Client: My target is the Mu-like prophage protein GP36 from Ignavibacteriota, or possibly one domain of it: MAYINQEILERYISGEELTRLTDDNNNGSVNITVLDEAINVASNEFDNYLRDIYDTLQFPFPLPDMLTQIIVDITIYNLYKRRYRLDMPESITKIYETAIDKLSKISRGEIQLTLPKKSTAGFIKINKTDSDRLFSREELDKL

The starting design is an 80-residue minibinder: SEEILREMEELRRRYEAERERIYRDFWRRLRELQQQGDKREARREKREAMRKFGREMEQGADRYKRAMQRLEERLRRAQQ

Co-folded model of the target and the binder:
């Protein structure tokens, strides 16, 4: 699941810094396999916060800028963490914490996105524990 | 109806597979270009690969959104 690519990421961090964070073999260039993994981990974390409320598969590509920046910030944090686990720059950690705080607010409904919400048709079947507790898709979409 | 719900799940699975294929093809291409000796040509081809990836992802997202909206409308009608 990828919401960003290297071109998007390079709007926020230089290619030289990406090389320093990924070039385990000292090839003088960005390690594409390391970058791919970091982007995927960040994208999965993003999905984990949103998929209970939003149908993330219906999200546009590219994402709105606020969401793109969140995934970029998490990706950069993950790249620093793999290299500097015990010596993380304070600014990188703070930026990451802000991104996670935004995701948490979105997951709680404190920030409302104008993006497609998840269909609750399957939820109605799962919630059929008592015969009188059925929710229509329309009712669940309003929650 | 149960049939429409199964169609929705199949659509999700097919689209997830399509996204994964687009993603794997893109990163494979970038790895190939990283091995290329002509750095100027590789940079040009990398920009082209990034544009192709963007187009394919955008087109896929649009197709999935439209198809899912149609299934949701069918489900709404079947529940009347």
């Amino acid at each position: 699941m990828a919401y960003i690519n290297q071109e998007i990421l390079e709007r926020y961090i230089s290619g030289e810094e990406l090389t320093r964070l990924t070039d385990d073999n000292n090839n003088g260039s960005v390690n594409i396999t390391v970058l791919d993994e970091a982007i995927n981990v960040a994208s999965n974390e993003f999905d984990n916060y949103l998929r209970d409320i939003y149908d993330t598969l219906q999200f546009p590509f590219p994402l709105p800028d606020m969401l793109t920046q969140i995934i970029v910030d998490i990706t950069i944090y993950n790249l620093y963490k793999r290299r500097y686990r015990l010596d993380m720059p304070e600014s990188i950690t703070k930026i990451y914490e802000t991104a996670i705080d935004k995701l948490s607010k979105i997951s709680r409904g404190e920030i409302q996105l104008t993006l497609p919400k998840k269909s609750t048709a399957g939820f109605i079947k799962i919630n059929k524990t008592d015969s009188d507790r059925l929710f229509s898709r329309e009712e669940l979409d309003k929650l | 109806s149960e049939e429409i719900l199964r169609e929705m799940e199949e659509l999700r699975r097919r689209y997830e597979a399509e996204r994964e294929r687009i993603y794997r093809d893109f990163w494979r291409r970038l790895r190939e270009l990283q091995q290329q000796g002509d750095k100027r040509e590789a940079r040009r081809e990398k920009r082209e690969a990034m544009r192709k990836f963007g187009r394919e992802m955008e087109q896929g997202a649009d197709r999935y959104k439209r198809a899912m909206q149609r299934l949701e409308e069918r489900l709404r009608r079947a529940q009347q």

How does it sit?

Consultant: Every structure here is modelled, and every effect on binding comes from a calculation rather than an experiment. The binder uses two helices. On the first, R12, Y15, E16 and R19 gather around target L57, Y23 hydrogen-bonds to target D36, and W27 lies against target I32, L35, D36 and I39. On the second, F53 and M57 meet target F61, while Y64 rests on target L57 and Q58. This is our first reference, meaning the best design so far, on which replacements are made.

Client: Binder K46, on the second helix, hydrogen-bonds to target Q6. What does K46R do?

Consultant: Predicted binding is about the same. Arginine keeps the charge but only brushes Q6, suggesting that the hydrogen bond matters little. Lysine stays.

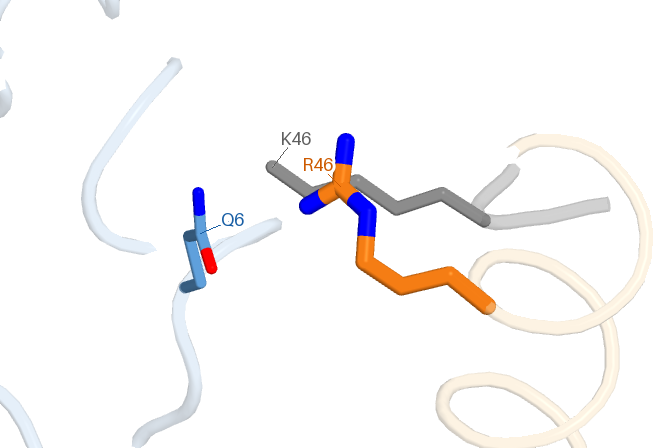
K46R beside target Q6, with the old side chain gray, the new one orange and target residues blue. Here and below, any dashes link polar atoms that lie close in one sampled model; the text goes by what most predictions agree on, which may be fewer bonds.

Client: Further along that helix, E58 grazes target F61. What about E58D?

Consultant: It is predicted to impair binding greatly and is dropped. The model cannot place this binder reliably, so no contacts explain why a shorter acid costs so much.

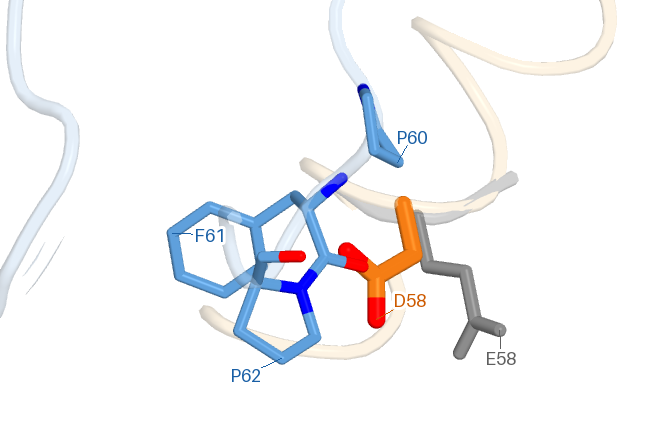
E58D laid onto the earlier design's pose, with target P60, F61 and P62.

Client: On the first helix, R31 leans on target I32. How does R31N fare?

Consultant: This is predicted to impair binding severely, so arginine stays. No dependable pose emerges, but asparagine may be too short to cover I32 as arginine's long stem does.

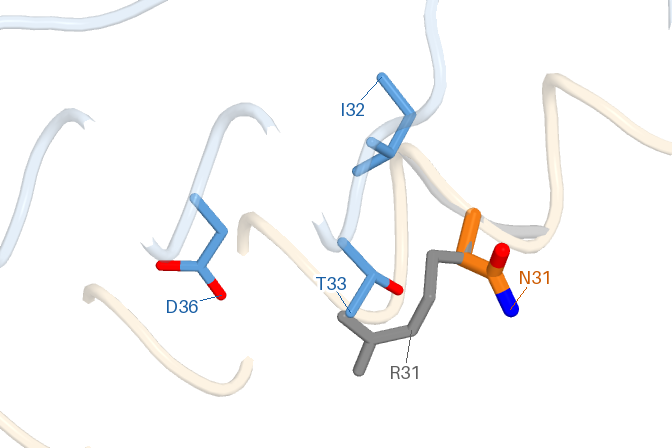
R31N laid onto the earlier design's pose, with target I32, T33 and D36.

Client: And E16F, where the glutamate lies against target L57?

Consultant: That design is predicted to impair binding and is set aside. An aromatic ring might seem a natural partner for leucine, but the binder's placement is uncertain, which leaves the cause open.

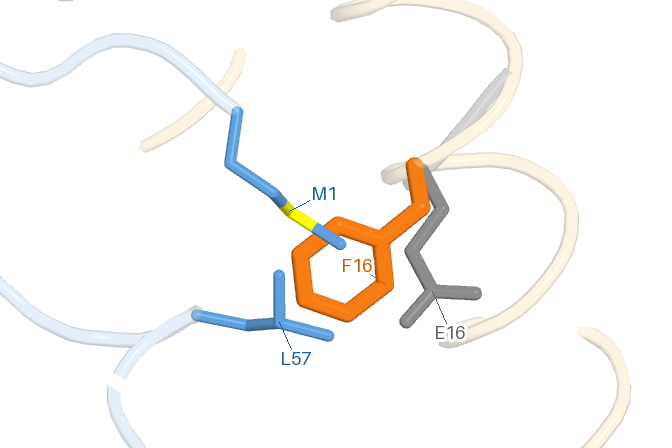
E16F laid onto the earlier design's pose, with target M1 and L57.

Client: M50N/E58N changes two second-helix residues: M50 touches target Q6 and E7, and E58 skims target F61. What happens?

Consultant: The pair is predicted to improve binding, and this design becomes the reference. N50 hydrogen-bonds to target N5 and still touches E7, while N58 rests on F61 and hydrogen-bonds to its backbone. Binder K65 takes over from M68 against target Q58. An amide can donate hydrogen bonds that methionine and charged glutamate cannot, which may help, though neither replacement can be credited alone.

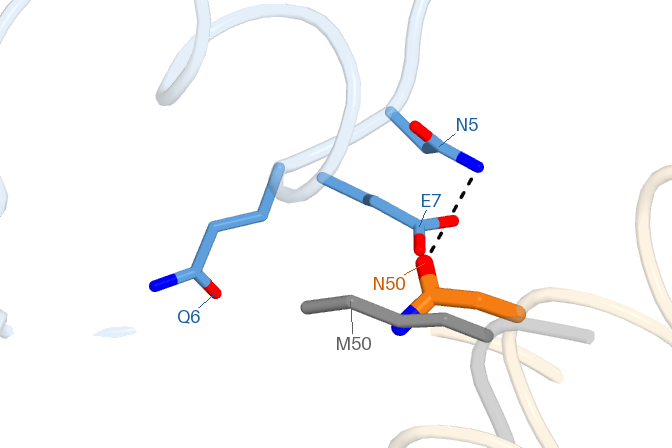
M50N with target N5, Q6 and E7.

Client: F26, on the first helix, sits against target N5. What comes of F26Y?

Consultant: It is predicted to improve binding greatly and joins the reference. Tyrosine keeps the N5 contact and adds a hydrogen bond to the backbone of target Q6, a residue that binder L30 now touches too. The hydroxyl probably anchors a ring that already fits.

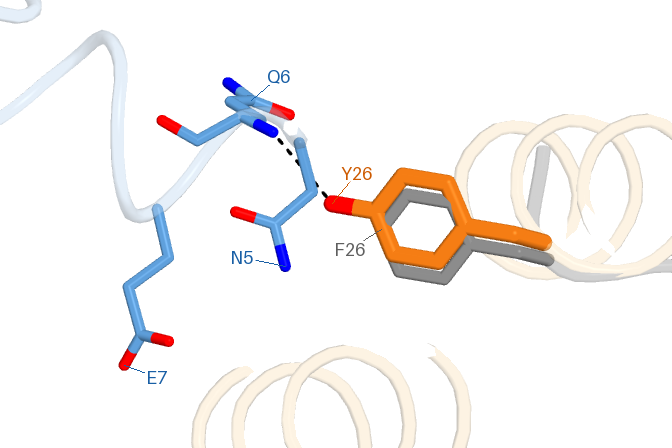
F26Y with target N5, Q6 and E7.

Client: In this reference, binder E16 contacts target L57 and binder N50 contacts target E7. What about E16A/N50S?

Consultant: The prediction hardly moves, and neither is kept. Alanine scarcely reaches L57, while serine maintains the E7 contact. Both positions appear to accept a smaller residue.

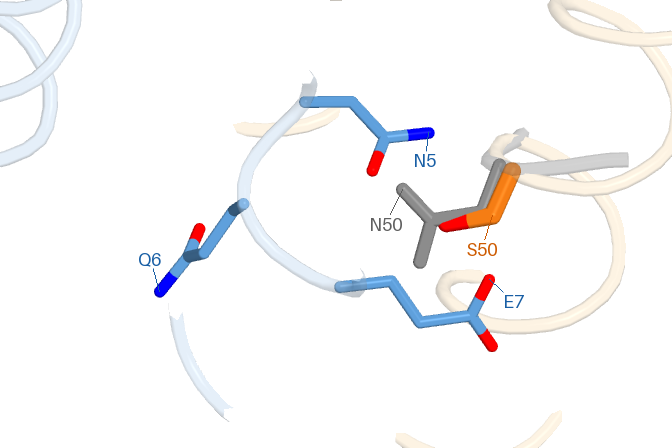
N50S, from E16A/N50S, with target N5, Q6 and E7.

Client: On the second helix, G54 just reaches target F61, while Y64 hydrogen-bonds to target D55 and lies across D55, L57 and Q58. How does G54V/Y64M compare?

Consultant: Binding is predicted to stay level, so the reference stands. Valine settles against F61, but methionine retains only a glancing contact with Q58. Elsewhere, binder R19 and N50 gain hydrogen bonds, while binder L30, N58 and K65 lose packing. Gains and losses may cancel, or both may be minor.

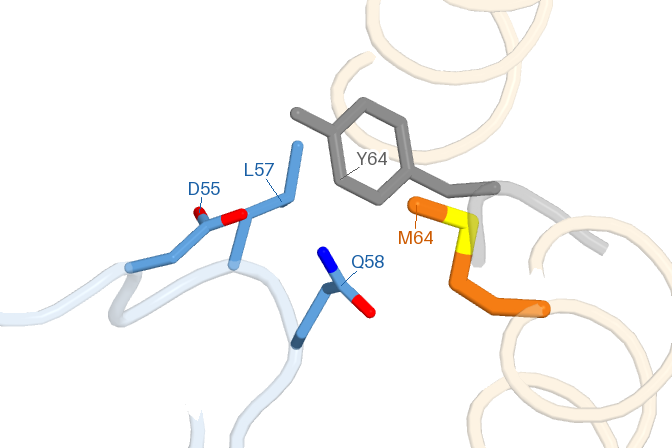
Y64M, from G54V/Y64M, with target D55, L57 and Q58.

Client: Binder Y23 now rests on target M1 and A2. What does Y23W bring?

Consultant: No real change in predicted binding, so tyrosine remains. Tryptophan touches target A2, D36 and I39 and hydrogen-bonds to D36. There seems to be room for a larger ring, but added contacts need not mean a better design.

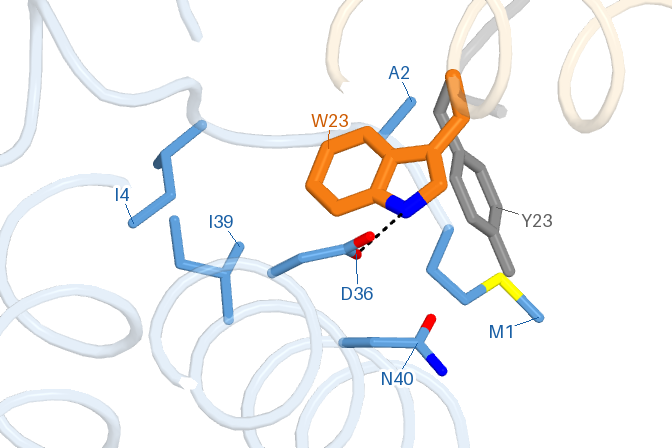
Y23W with target M1, A2, I4, D36, I39 and N40.

Client: And N50S alone, where the asparagine meets target E7?

Consultant: It is predicted to leave binding much as it is, and is not adopted. Serine meets E7 too, so either small polar side chain apparently serves.

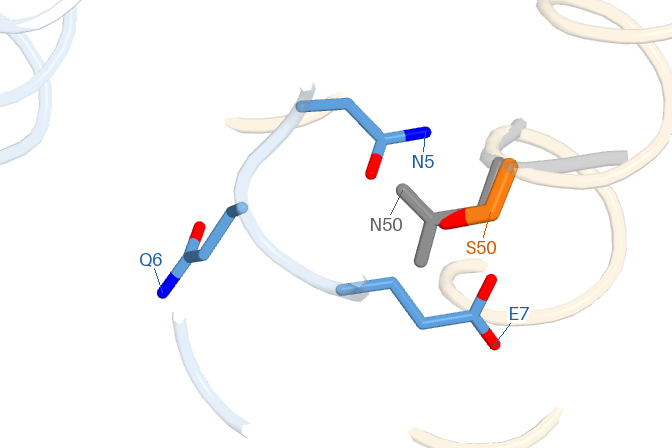
N50S with target N5, Q6 and E7.

Client: Y15 is among the first-helix residues against target L57. What is the effect of Y15A?

Consultant: Alanine is predicted to improve binding and is carried forward. It still contacts L57, and binder E20 gains a hydrogen bond to the backbone of target M1. Removing the ring may let the helix settle more comfortably, and alanine also favors helical structure.

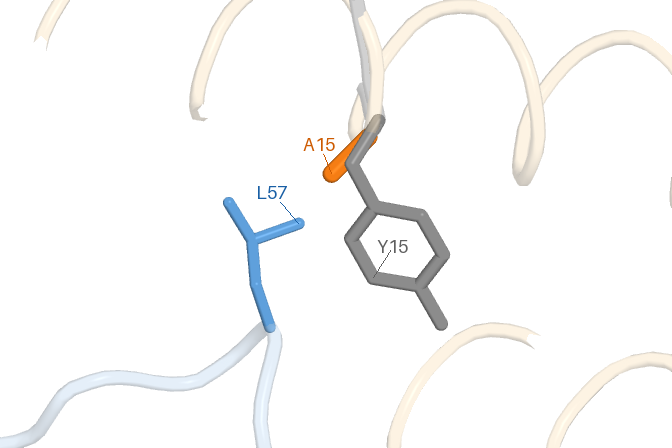
Y15A with target L57.

Client: What if E20R replaces the glutamate that makes that bond to target M1?

Consultant: Computed binding is essentially unchanged, and glutamate stays. Arginine finds no lasting contact with the target, so that hydrogen bond is unlikely to be the main reason for the gain from Y15A.

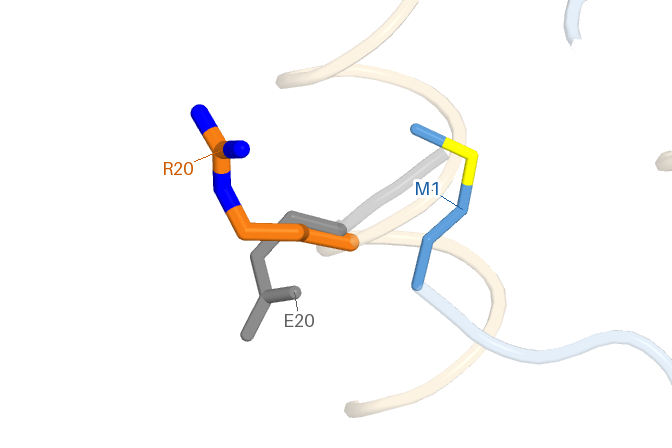
E20R with target M1.

Client: Binder E16 still touches target L57. In this reference, binder Y23 lies against target A2, D36 and N40, hydrogen-bonding to D36's side chain and backbone. What about E16F/Y23Q?

Consultant: The design is predicted to bind about as well as the reference, which stands. Phenylalanine meets target M1. Glutamine touches target M1 and A2 and hydrogen-bonds to A2's backbone and to N40. Target D36 gains a hydrogen bond from binder W27 but loses a salt bridge with binder R31. The earlier penalty for E16F does not show here, so it probably depends on the surrounding sequence.

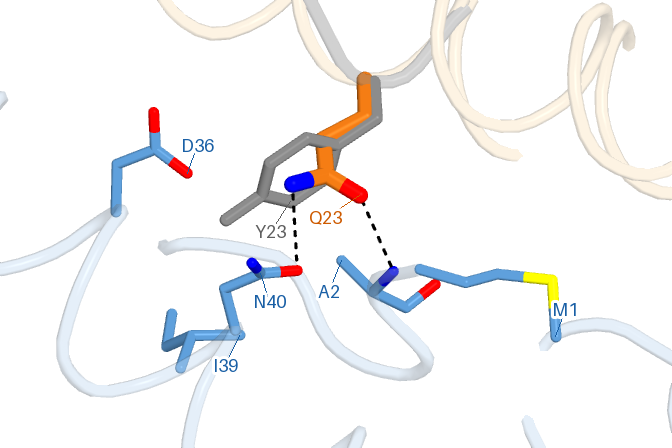
Y23Q, from E16F/Y23Q, with target M1, A2, D36, I39 and N40.

Client: Y23M/A78K replaces that same tyrosine and a second-helix alanine with no regular target contact. How does it do?

Consultant: The predicted effect is negligible, and neither replacement is retained. Methionine lies against target M1 and A2, while the lysine finds no steady partner. Binder W27 again hydrogen-bonds to target D36, perhaps compensating for the lost hydroxyl.

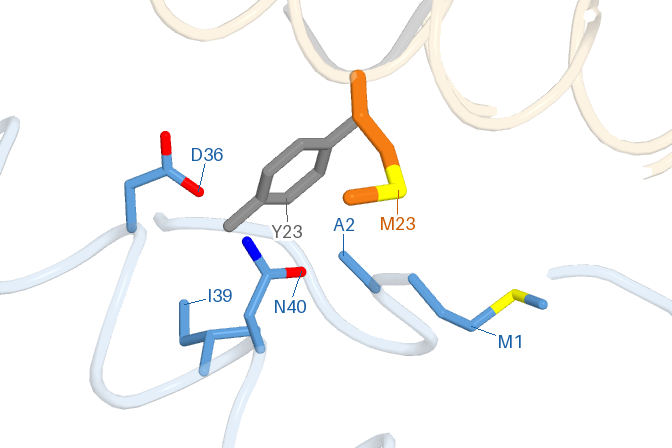
Y23M, from Y23M/A78K, with target M1, A2, D36, I39 and N40.

Client: What about Y23Q alone, replacing the tyrosine bonded to target D36?

Consultant: Binding is expected to be similar, so the reference holds. Glutamine makes the same contacts as in E16F/Y23Q, and D36 again trades its salt bridge with binder R31 for a hydrogen bond from binder W27. This patch seems to allow several comparable arrangements.

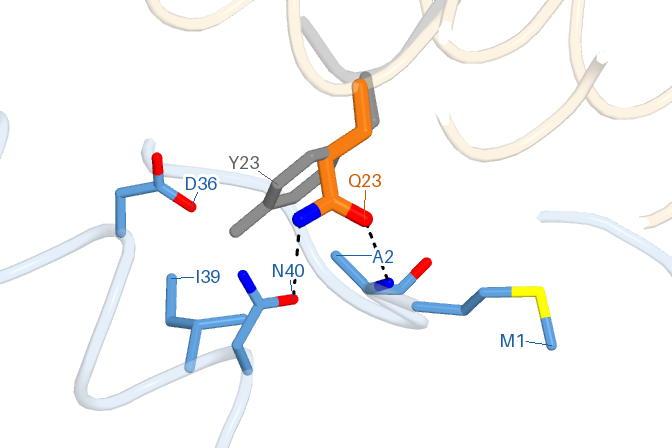
Y23Q with target M1, A2, D36, I39 and N40.

Client: And E16A alone, shortening the side chain beside target L57?

Consultant: It makes little difference to predicted binding and is not kept. Alanine only grazes L57, while binder Y23 gains contact with target I39 and binder K46 hydrogen-bonds to target Q6. The glutamate's packing looks dispensable.

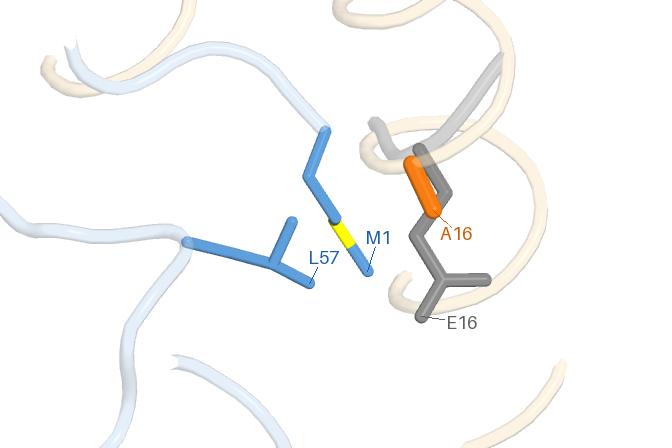
E16A with target M1 and L57.

Client: Which design is best overall?

Consultant: The one carrying Y15A/F26Y/M50N/E58N. Together these replacements are predicted to improve binding greatly over the start, and the interface is modelled with confidence. Its sequence is: SEEILREMEELRRRAEAERERIYRDYWRRLRELQQQGDKREARREKREANRKFGREMNQGADRYKRAMQRLEERLRRAQQ

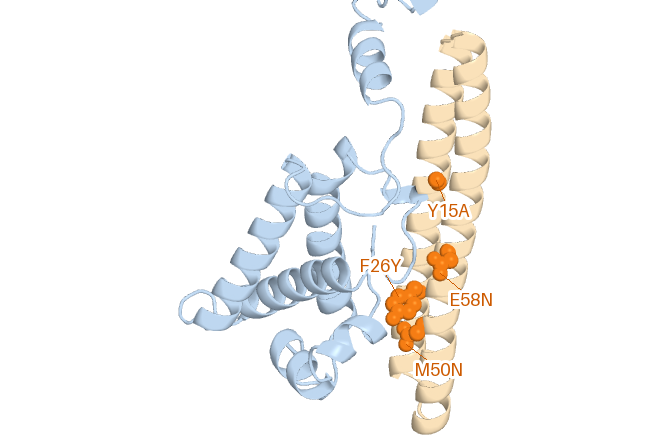
The whole final complex, with the target pale blue, the binder pale orange and the side chains that differ from the start as orange spheres.

Client: So what does this target want from a binder?

Consultant: The predictions favor packing combined with hydrogen bonds to the target's backbone. The clearest case is tyrosine at binder position 26, against target N5 and Q6. They also favor alanine over tyrosine at 15, a long arginine at 31 beside target I32 and D36, and a small polar residue at 50 together with asparagine at 58, facing target F61. Binder W27 and F53 cover hydrophobic target residues in the model, though no replacement tests them.

Binder positions 20, 23 and 46 look tolerant, with 23 accepting tyrosine, tryptophan, glutamine or methionine. Position 16 accepts alanine, but phenylalanine there is a risk that depends on context. The predictions argue most strongly against aspartate at 58 and asparagine at 31, each assessed only in the starting design.